Scientist: The target is a DUF3224 domain-containing protein, or possibly one domain of it, and the binder is a nanobody.

Target: MDTTETITARFEVTGWDPEPLAGLDGDWVGAIVMRKRYTEGLVGESVAHFVSSGTEEGGRGYLAAERVTGALPDGRNGSFTVHHGALQHPDDPSAFGYIVPGTGTGDFAAFRGEARILHDERGPFFVLSLAG

Starting nanobody: QVQLVETGGGLVQAGGSLRLSCVASGGTFRTIDSGWFRQAPGKERDFVAGINIIEFGTYYQDSVKGRFTISRDNAKNTVYLQMNSLKPEDTAVYYCKATVLRRRGGKSPDDVWGRGTLVTVSS

Here is the predicted structure of the unmutated complex.
Amino acid sequence: MDTTETITARFEVTGWDPEPLAGLDGDWVGAIVMRKRYTEGLVGESVAHFVSSGTEEGGRGYLAAERVTGALPDGRNGSFTVHHGALQHPDDPSAFGYIVPGTGTGDFAAFRGEARILHDERGPFFVLSLAG
Amino acid sequence: QVQLVETGGGLVQAGGSLRLSCVASGGTFRTIDSGWFRQAPGKERDFVAGINIIEFGTYYQDSVKGRFTISRDNAKNTVYLQMNSLKPEDTAVYYCKATVLRRRGGKSPDDVWGRGTLVTVSS
């Protein structure tokens, strides 16, 4: 039975540290470690590893692996991994994200489904659409 | 200190277009997201459009969807608001906002606001 639960998790970026990539020319690709604090809907934190490419003329893209640890208002707690990415291009501004099945711990052990980053007047947030 | 300067406001007839610019400068910082807000006389400051710089999301108040476009030029550290099909109700002071993370300074992001630029749309 496909049952969808939706979790909206607001976050703030609290750290951004460049990392060198071994064996690569850093001019076409770069990496950072980003830290987030989750403040509403899920309270916790994450560390995200970004790999990004692009030019000012040709557009930009990123891929990220993000480990979220926290608690929901109903008391469930644990951790899980999200893969997500996006393109910033005039003709193809696409985005994707998903919870990596099997990476959850604690009450999040069965977490899987879609994960998307949205933004409104209050800032960024994840929308997690959990598959049943 | 991070400063935001808006330009591009002015007087325009209904149906016309304007492009607002917001240039961020000063100090060492990373921009997390940016946005535009507006305040008409006697009203609260309202959200218009936002852009997440790192994860590339763009978002709009319903009343401006399809007419306004937010974008960013990373090389110029500039955020734009292209306003098309302008209506008299779009008349307001438009403020640029950026949410930034200072290197070494804090664990929470800071919001920085510009001084605003007046947009007047006449009949």
């Amino acid at each position: 039975m496909d049952t969808t639960e939706t979790i909206t998790a607001r976050f703030e970026v609290t750290g951004w540290d460049p990392e060198p990539l071994a064996g690569l020319d850093g001019d076409w690709v770069g990496a950072i470690v980003m830290r987030k604090r989750y403040t509403e809907g899920l309270v916790g934190e994450s560390v995200a590893h970004f790999v990004s490419s692009g030019t000012e003329e040709g557009g930009r893209g990123y891929l990220a692996a993000e480990r979220v640890t926290g608690a929901l208002p109903d008391g469930r707690n644990g951790s899980f991994t999200v893969h997500h990415g996006a393109l910033q291009h005039p003709d193809d501004p696409s985005a994707f994200g998903y919870i990596v099945p099997g990476t959850g711990t604690g009450d999040f052990a069965a977490f899987r489904g879609e994960a998307r980053i949205l933004h409104d007047e209050r800032g960024p947030f994840f929308v997690l659409s959990l598959a049943g | 200190q991070v400063q935001l300067v808006e330009t591009g406001g002015g007087l325009v007839q209904a149906g016309g277009s304007l492009r607002l610019s917001c240039v961020a400068s000063g100090g060492t910082f990373r921009t997390i997201d940016s946005g535009w807000f507006r305040q008409a006389p006697g009203k609260e400051r309202d959200f218009v459009a936002g852009i997440n710089i790192i994860e590339f999301g763009t978002y709009y108040q319903d009343s401006v969807k399809g007419r306004f476009t937010i974008s960013r030029d990373n090389a110029k550290n500039t955020v734009y608001l292209q306003m098309n099909s302008l209506k008299p109700e779009d008349t307001a002071v438009y403020y640029c906002k950026a949410t930034v993370l200072r290197r070494r300074g804090g664990k929470s992001p800071d919001d920085v606001w510009g001084r605003g630029t007046l947009v007047t749309v006449s009949s």

Where is the site?

Colleague: It lies mostly on beta strands, with a few loop residues, and mixes aromatic, aliphatic and charged side chains. Numbering is sequential along each chain, with no antibody scheme. All structures and affinity calls here are computed, and none is backed by experiment.

Scientist: What does the nanobody mutation K97I, in CDR3, do?

Colleague: Predicted affinity is essentially unchanged, so the starting design remains the incumbent. The lysine only grazes target E121 and isoleucine makes no lasting contact, suggesting that this charge contributes little.

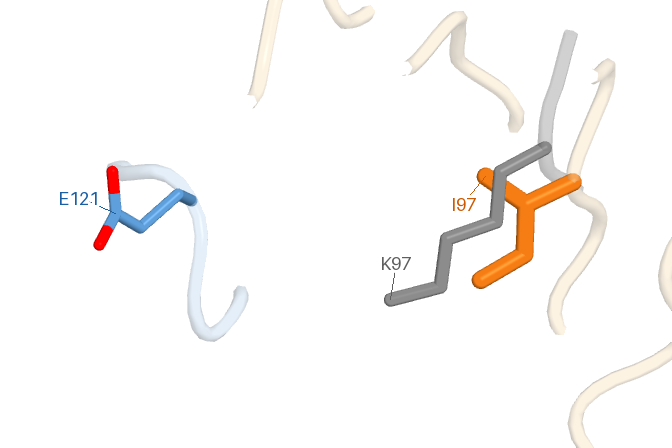
K97I beside target E121, with the old side chain gray, the new one orange and the target blue. Here and below, any dashes link polar atoms that lie close in one sampled model; the text follows the consensus of the predictions, so the two can differ.

Scientist: And I54L, in CDR2?

Colleague: Predicted affinity falls. I54 rests against target M34 and F50, whereas the leucine variant cannot be placed reliably. Both residues are hydrophobic, so shape may matter on this patch.

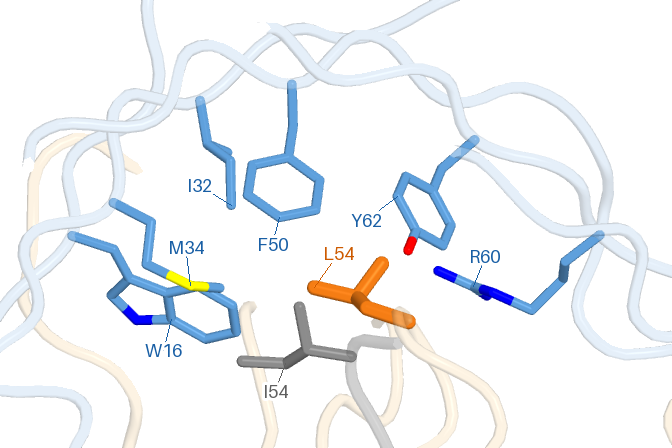
I54L with target W16, M34, F50 and Y62.

Scientist: What about F56M, in the same loop?

Colleague: That is a predicted loss. F56 lies across target R60, G61, Y62, A86, L87 and Q88. With methionine the pose is uncertain, perhaps because a flexible chain covers this surface less well than a flat ring.

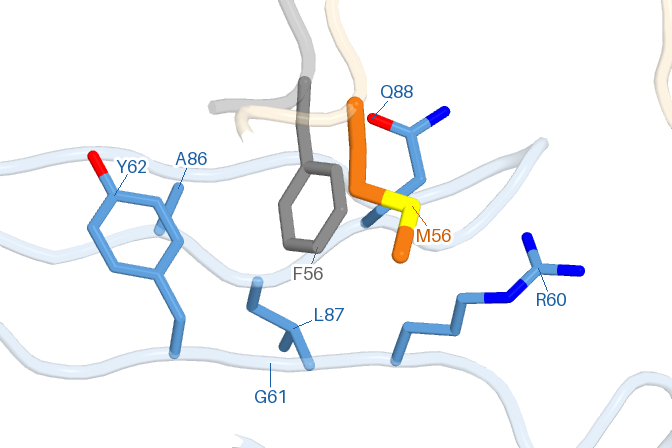
F56M with target R60, Y62, A86 and Q88.

Scientist: And F56D?

Colleague: Predicted affinity is lower. Aspartate could in principle pair with target R60, but no dependable pose emerges. Giving up the ring's broad packing probably costs more than the charge offers.

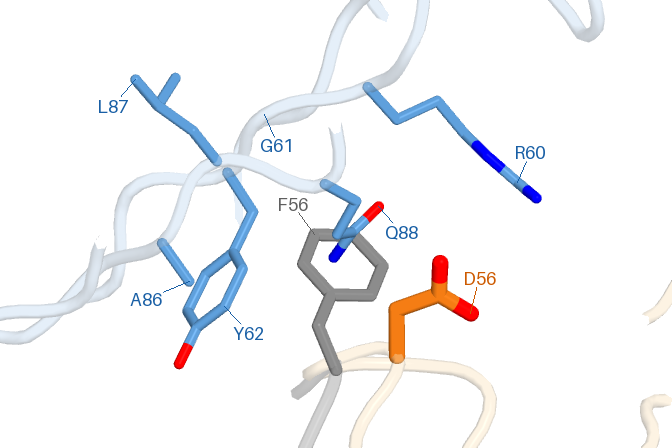
F56D with target R60, Y62, A86 and Q88.

Scientist: How do I51V and Y59F in CDR2 fare with P109M in CDR3?

Colleague: Together they give a predicted loss. In the incumbent, I51 skims target Q88, P109 sits on E12, and Y59 packs against L118 and H119 while hydrogen-bonding to the I117 backbone. Phenylalanine lacks tyrosine's hydroxyl, but the pose is unresolved and no single mutation can be blamed.

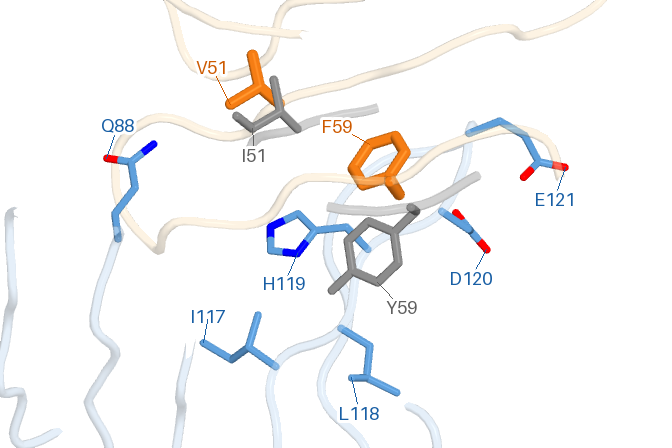
Y59F and I51V with target Q88, I117, L118 and H119.

Scientist: What happens with L101Q, in CDR3?

Colleague: Predicted affinity drops. L101 covers target T14 and G15, where glycine leaves the strand open to close packing. The glutamine variant has no trustworthy pose, and a polar amide may suit that spot less well.

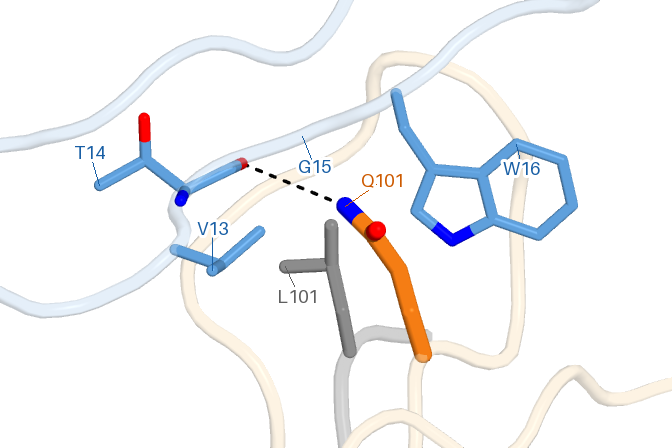
L101Q with target V13, T14, G15 and W16.

Scientist: And I53F, in CDR2?

Colleague: Predicted affinity holds about level, and the incumbent stays. I53 brushes target R60, while phenylalanine finds no steady partner. Binder R72 approaches target R60 as binder E55 moves away from target E66, so one like-charge pairing replaces another.

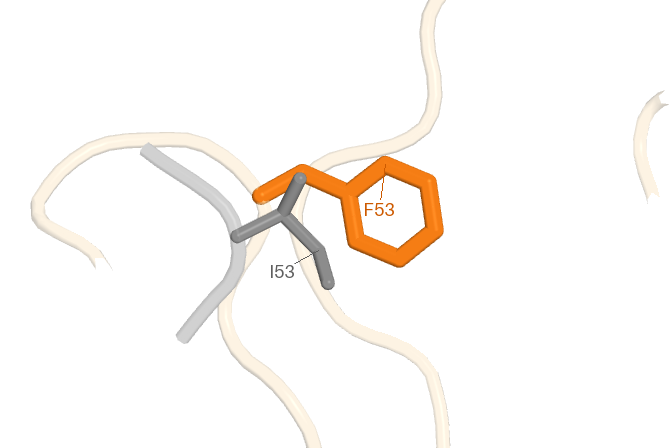
I53F, with no target residue close enough to draw.

Scientist: What does K107L do in CDR3?

Colleague: It brings a predicted loss, with no reliable pose. The lysine has only a glancing contact with target T14, which hardly explains the result.

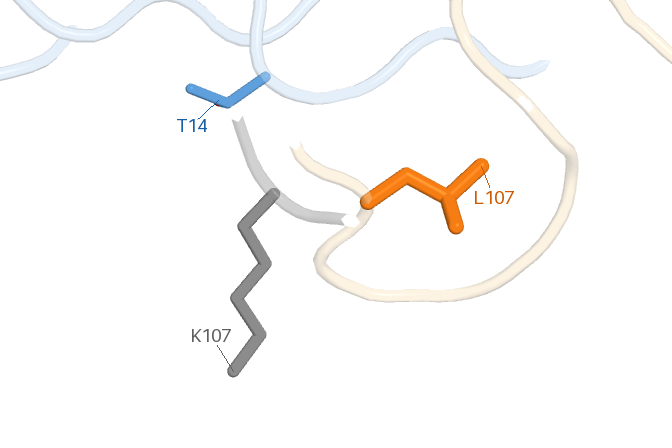
K107L beside target T14.

Scientist: And T58N, in CDR2?

Colleague: Predicted affinity rises, and this variant becomes the incumbent. Neither residue touches the target consistently, so contacts offer no explanation. An effect on loop shape is possible.

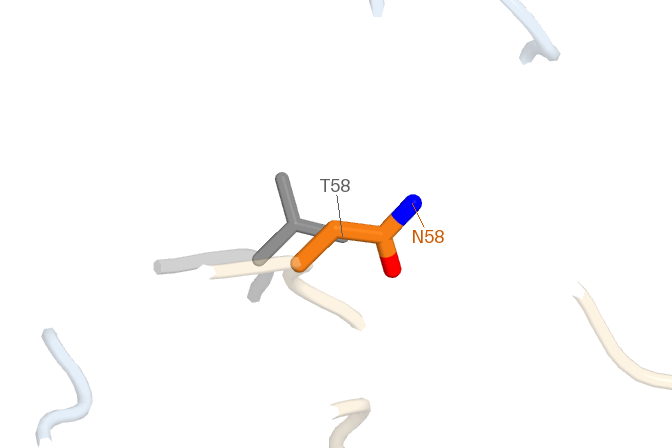
T58N, with no target residue close enough to draw.

Scientist: What comes of E55D, in that loop?

Colleague: Predicted affinity falls sharply. E55 forms a salt bridge with target K36 and packs against F50, Y62 and I117, though it also sits near the like charge of E66. Aspartate is one carbon shorter and may not reach the same partners here, but its placement is uncertain.

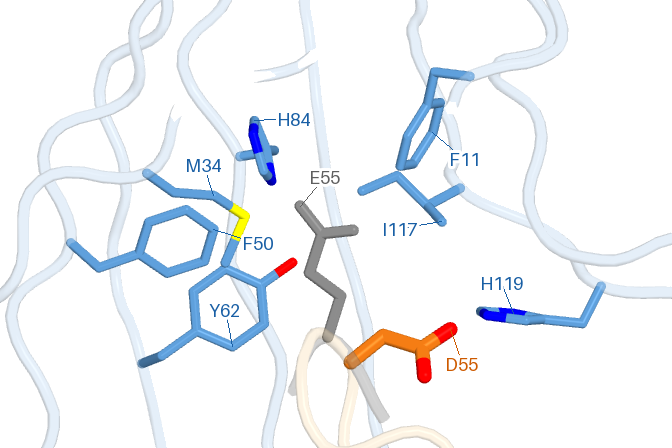
E55D with target F50, Y62, I117 and H119.

Scientist: And I54P?

Colleague: That is a large predicted loss. In this incumbent I54 leans on target W16 and M34, and the proline variant yields no credible pose. Proline restricts the backbone, which this version of the loop may not accommodate.

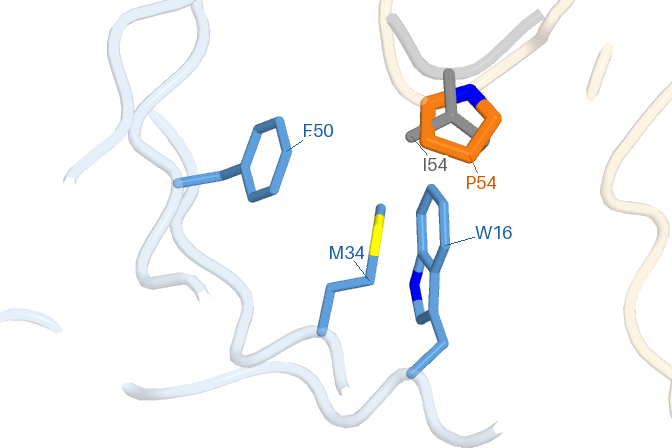
I54P with target W16, M34 and F50.

Scientist: What if I54P and E55D come together with G57A, also in CDR2?

Colleague: Predicted affinity is much higher, making this the incumbent. P54 keeps the contacts with target W16 and M34. D55 gives up the K36 salt bridge and the E66 repulsion, stays on Y62 and hydrogen-bonds to H119. A57 packs against H119, where glycine had no steady contact.

Elsewhere, binder I32 gains target W16 and binder F37 gains target E121, while binder N52 loses its hydrogen bond to target H119 and binder F56 leaves target A86. Since two of these mutations are predicted losses alone, the three may reshape the loop cooperatively. No variant isolates G57A.

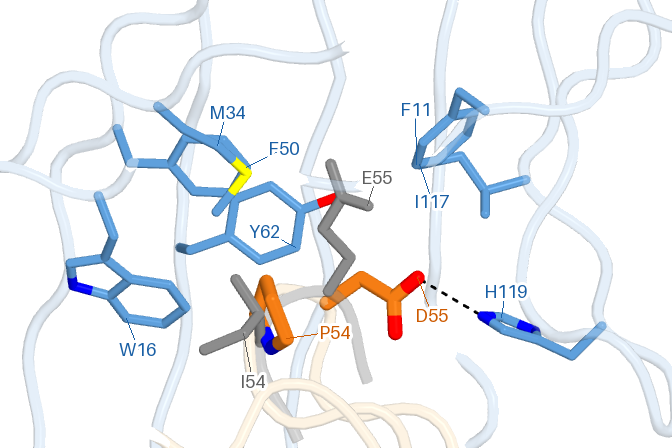
E55D and I54P with target W16, M34, Y62 and H119.

Scientist: How about I32Y in CDR1, with L101V and P109R in CDR3?

Colleague: Predicted affinity is far lower, and the pose is uncertain. Binder I32 had packed on target V13 and W16, L101 on T14 and G15, and P109 on E12. Tyrosine might crowd that stretch or valine fall short, but the effects cannot be separated.

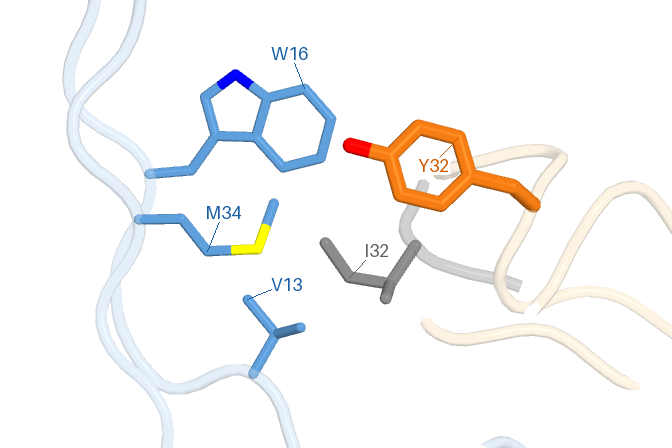
I32Y, laid onto the earlier design's pose, with target V13, W16 and M34.

Scientist: And I32P, D55E and K107R, one in each CDR?

Colleague: The predicted loss is large, with no settled pose. Binder I32's packing on target V13 and W16 is at stake, as are D55's contacts with Y62 and H119. K107 only grazed target T14. Glutamate may no longer fit the altered loop, though that is not tested alone.

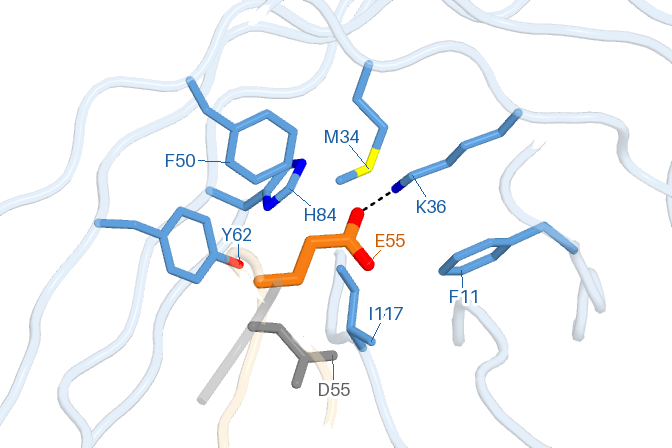
D55E with target K36, F50, Y62 and I117.

Scientist: What about N52Y in CDR2, with K97R and P109E in CDR3?

Colleague: Predicted affinity falls steeply. Y52 keeps asparagine's contact with target H119 and adds V13 and P124, but R97 and E109 lose the touches on target E121 and E12. Placing glutamate near E12 could be unfavorable, although the cause is not isolated. Extra contacts at one position do not guarantee a predicted gain.

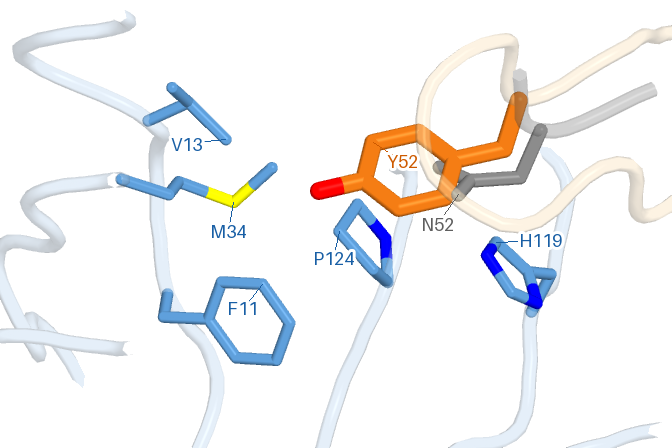
N52Y with target V13, H119 and P124.

Scientist: And K107R alone?

Colleague: Predicted affinity barely moves, so the incumbent stands. Arginine brushes target T14 as lysine does, and also R37. Given the leucine result, this position may prefer a charged or polar residue. The earlier triple's predicted loss more likely involves I32P or D55E.

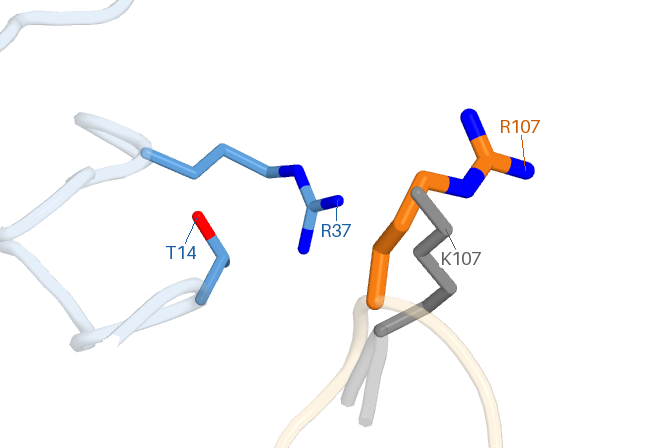
K107R with target T14 and R37.

Scientist: What do I32P, I51L and F56Y do together?

Colleague: They produce a large predicted loss and no dependable pose. Binder I32 had contacted target V13 and W16, I51 had no steady partner, and F56 lay on target R60, G61, Y62 and Q88. Proline could distort CDR1, or the added hydroxyl could fit poorly, but neither is singled out.

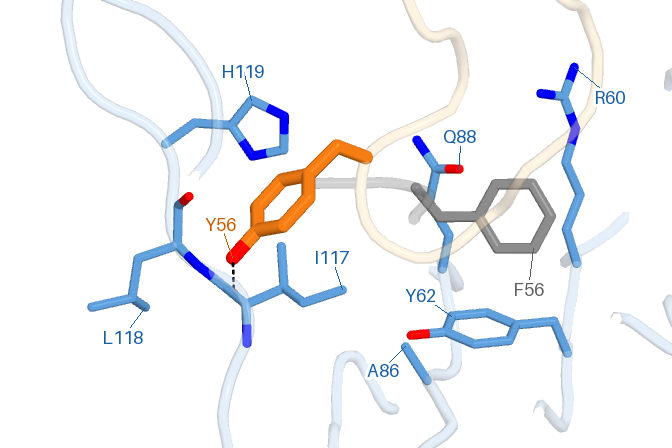
F56Y with target R60, Y62, A86 and Q88.

Scientist: And Y59A, in CDR2?

Colleague: Predicted affinity rises greatly, and this variant becomes the incumbent. Y59 packed against target H119 and D120, while alanine keeps only H119. That histidine gains packing and a hydrogen bond from binder D33, losing N52's contact and D55's hydrogen bond. Binder N52 now meets target P124, and binder F37 leaves target E121. Removing the bulky ring may let the nanobody settle better around H119.

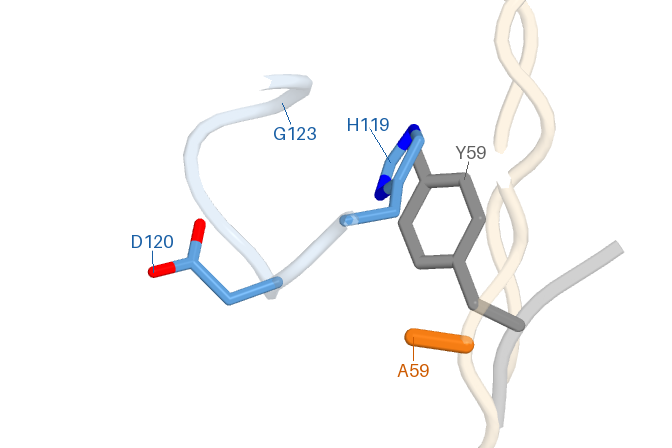
Y59A with target H119, D120 and G123.

Scientist: Which design is best overall?

Colleague: That one, carrying I54P, E55D, G57A, T58N and Y59A, all in CDR2. Its predicted affinity is far higher than the starting design's, and its modelled interface is confident.

Final nanobody: QVQLVETGGGLVQAGGSLRLSCVASGGTFRTIDSGWFRQAPGKERDFVAGINIPDFANAYQDSVKGRFTISRDNAKNTVYLQMNSLKPEDTAVYYCKATVLRRRGGKSPDDVWGRGTLVTVSS

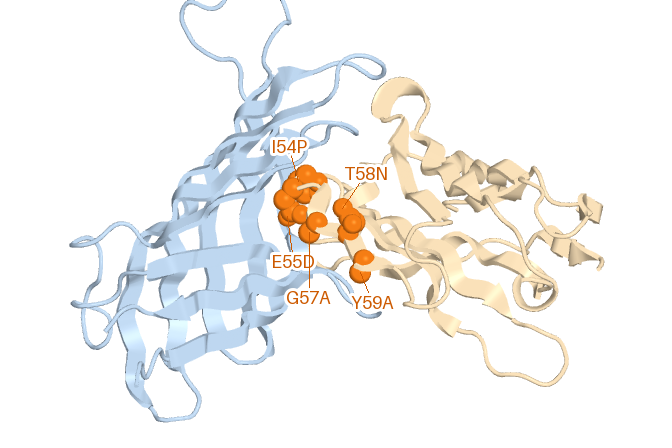
The final complex, with the target pale blue, the binder pale orange and side chains that differ from the start as orange spheres.

Scientist: So what does this target want from a binder?

Colleague: The predictions favor a compact CDR2 around F56, whose ring covers target R60 to Y62 and A86 to Q88. They favor P54 on target W16, M34 and F50 and the short D55 on Y62 and I117, but as a set with A57, which meets I117 and L118. N58 is preferred for unclear reasons. Target H119 appears best served by a small residue at binder position 59 and a hydrogen bond from D33.

Around that core, the modelled interface keeps aliphatic binder residues on the target's V13 to W16 strand, namely I32 and L101, with R30 on W16, P109 on E12 and framework F47 on D120 and E121. The predictions argue against methionine or aspartate at 56, leucine at 54 or 107, glutamine at 101, and introducing P54 or D55 alone.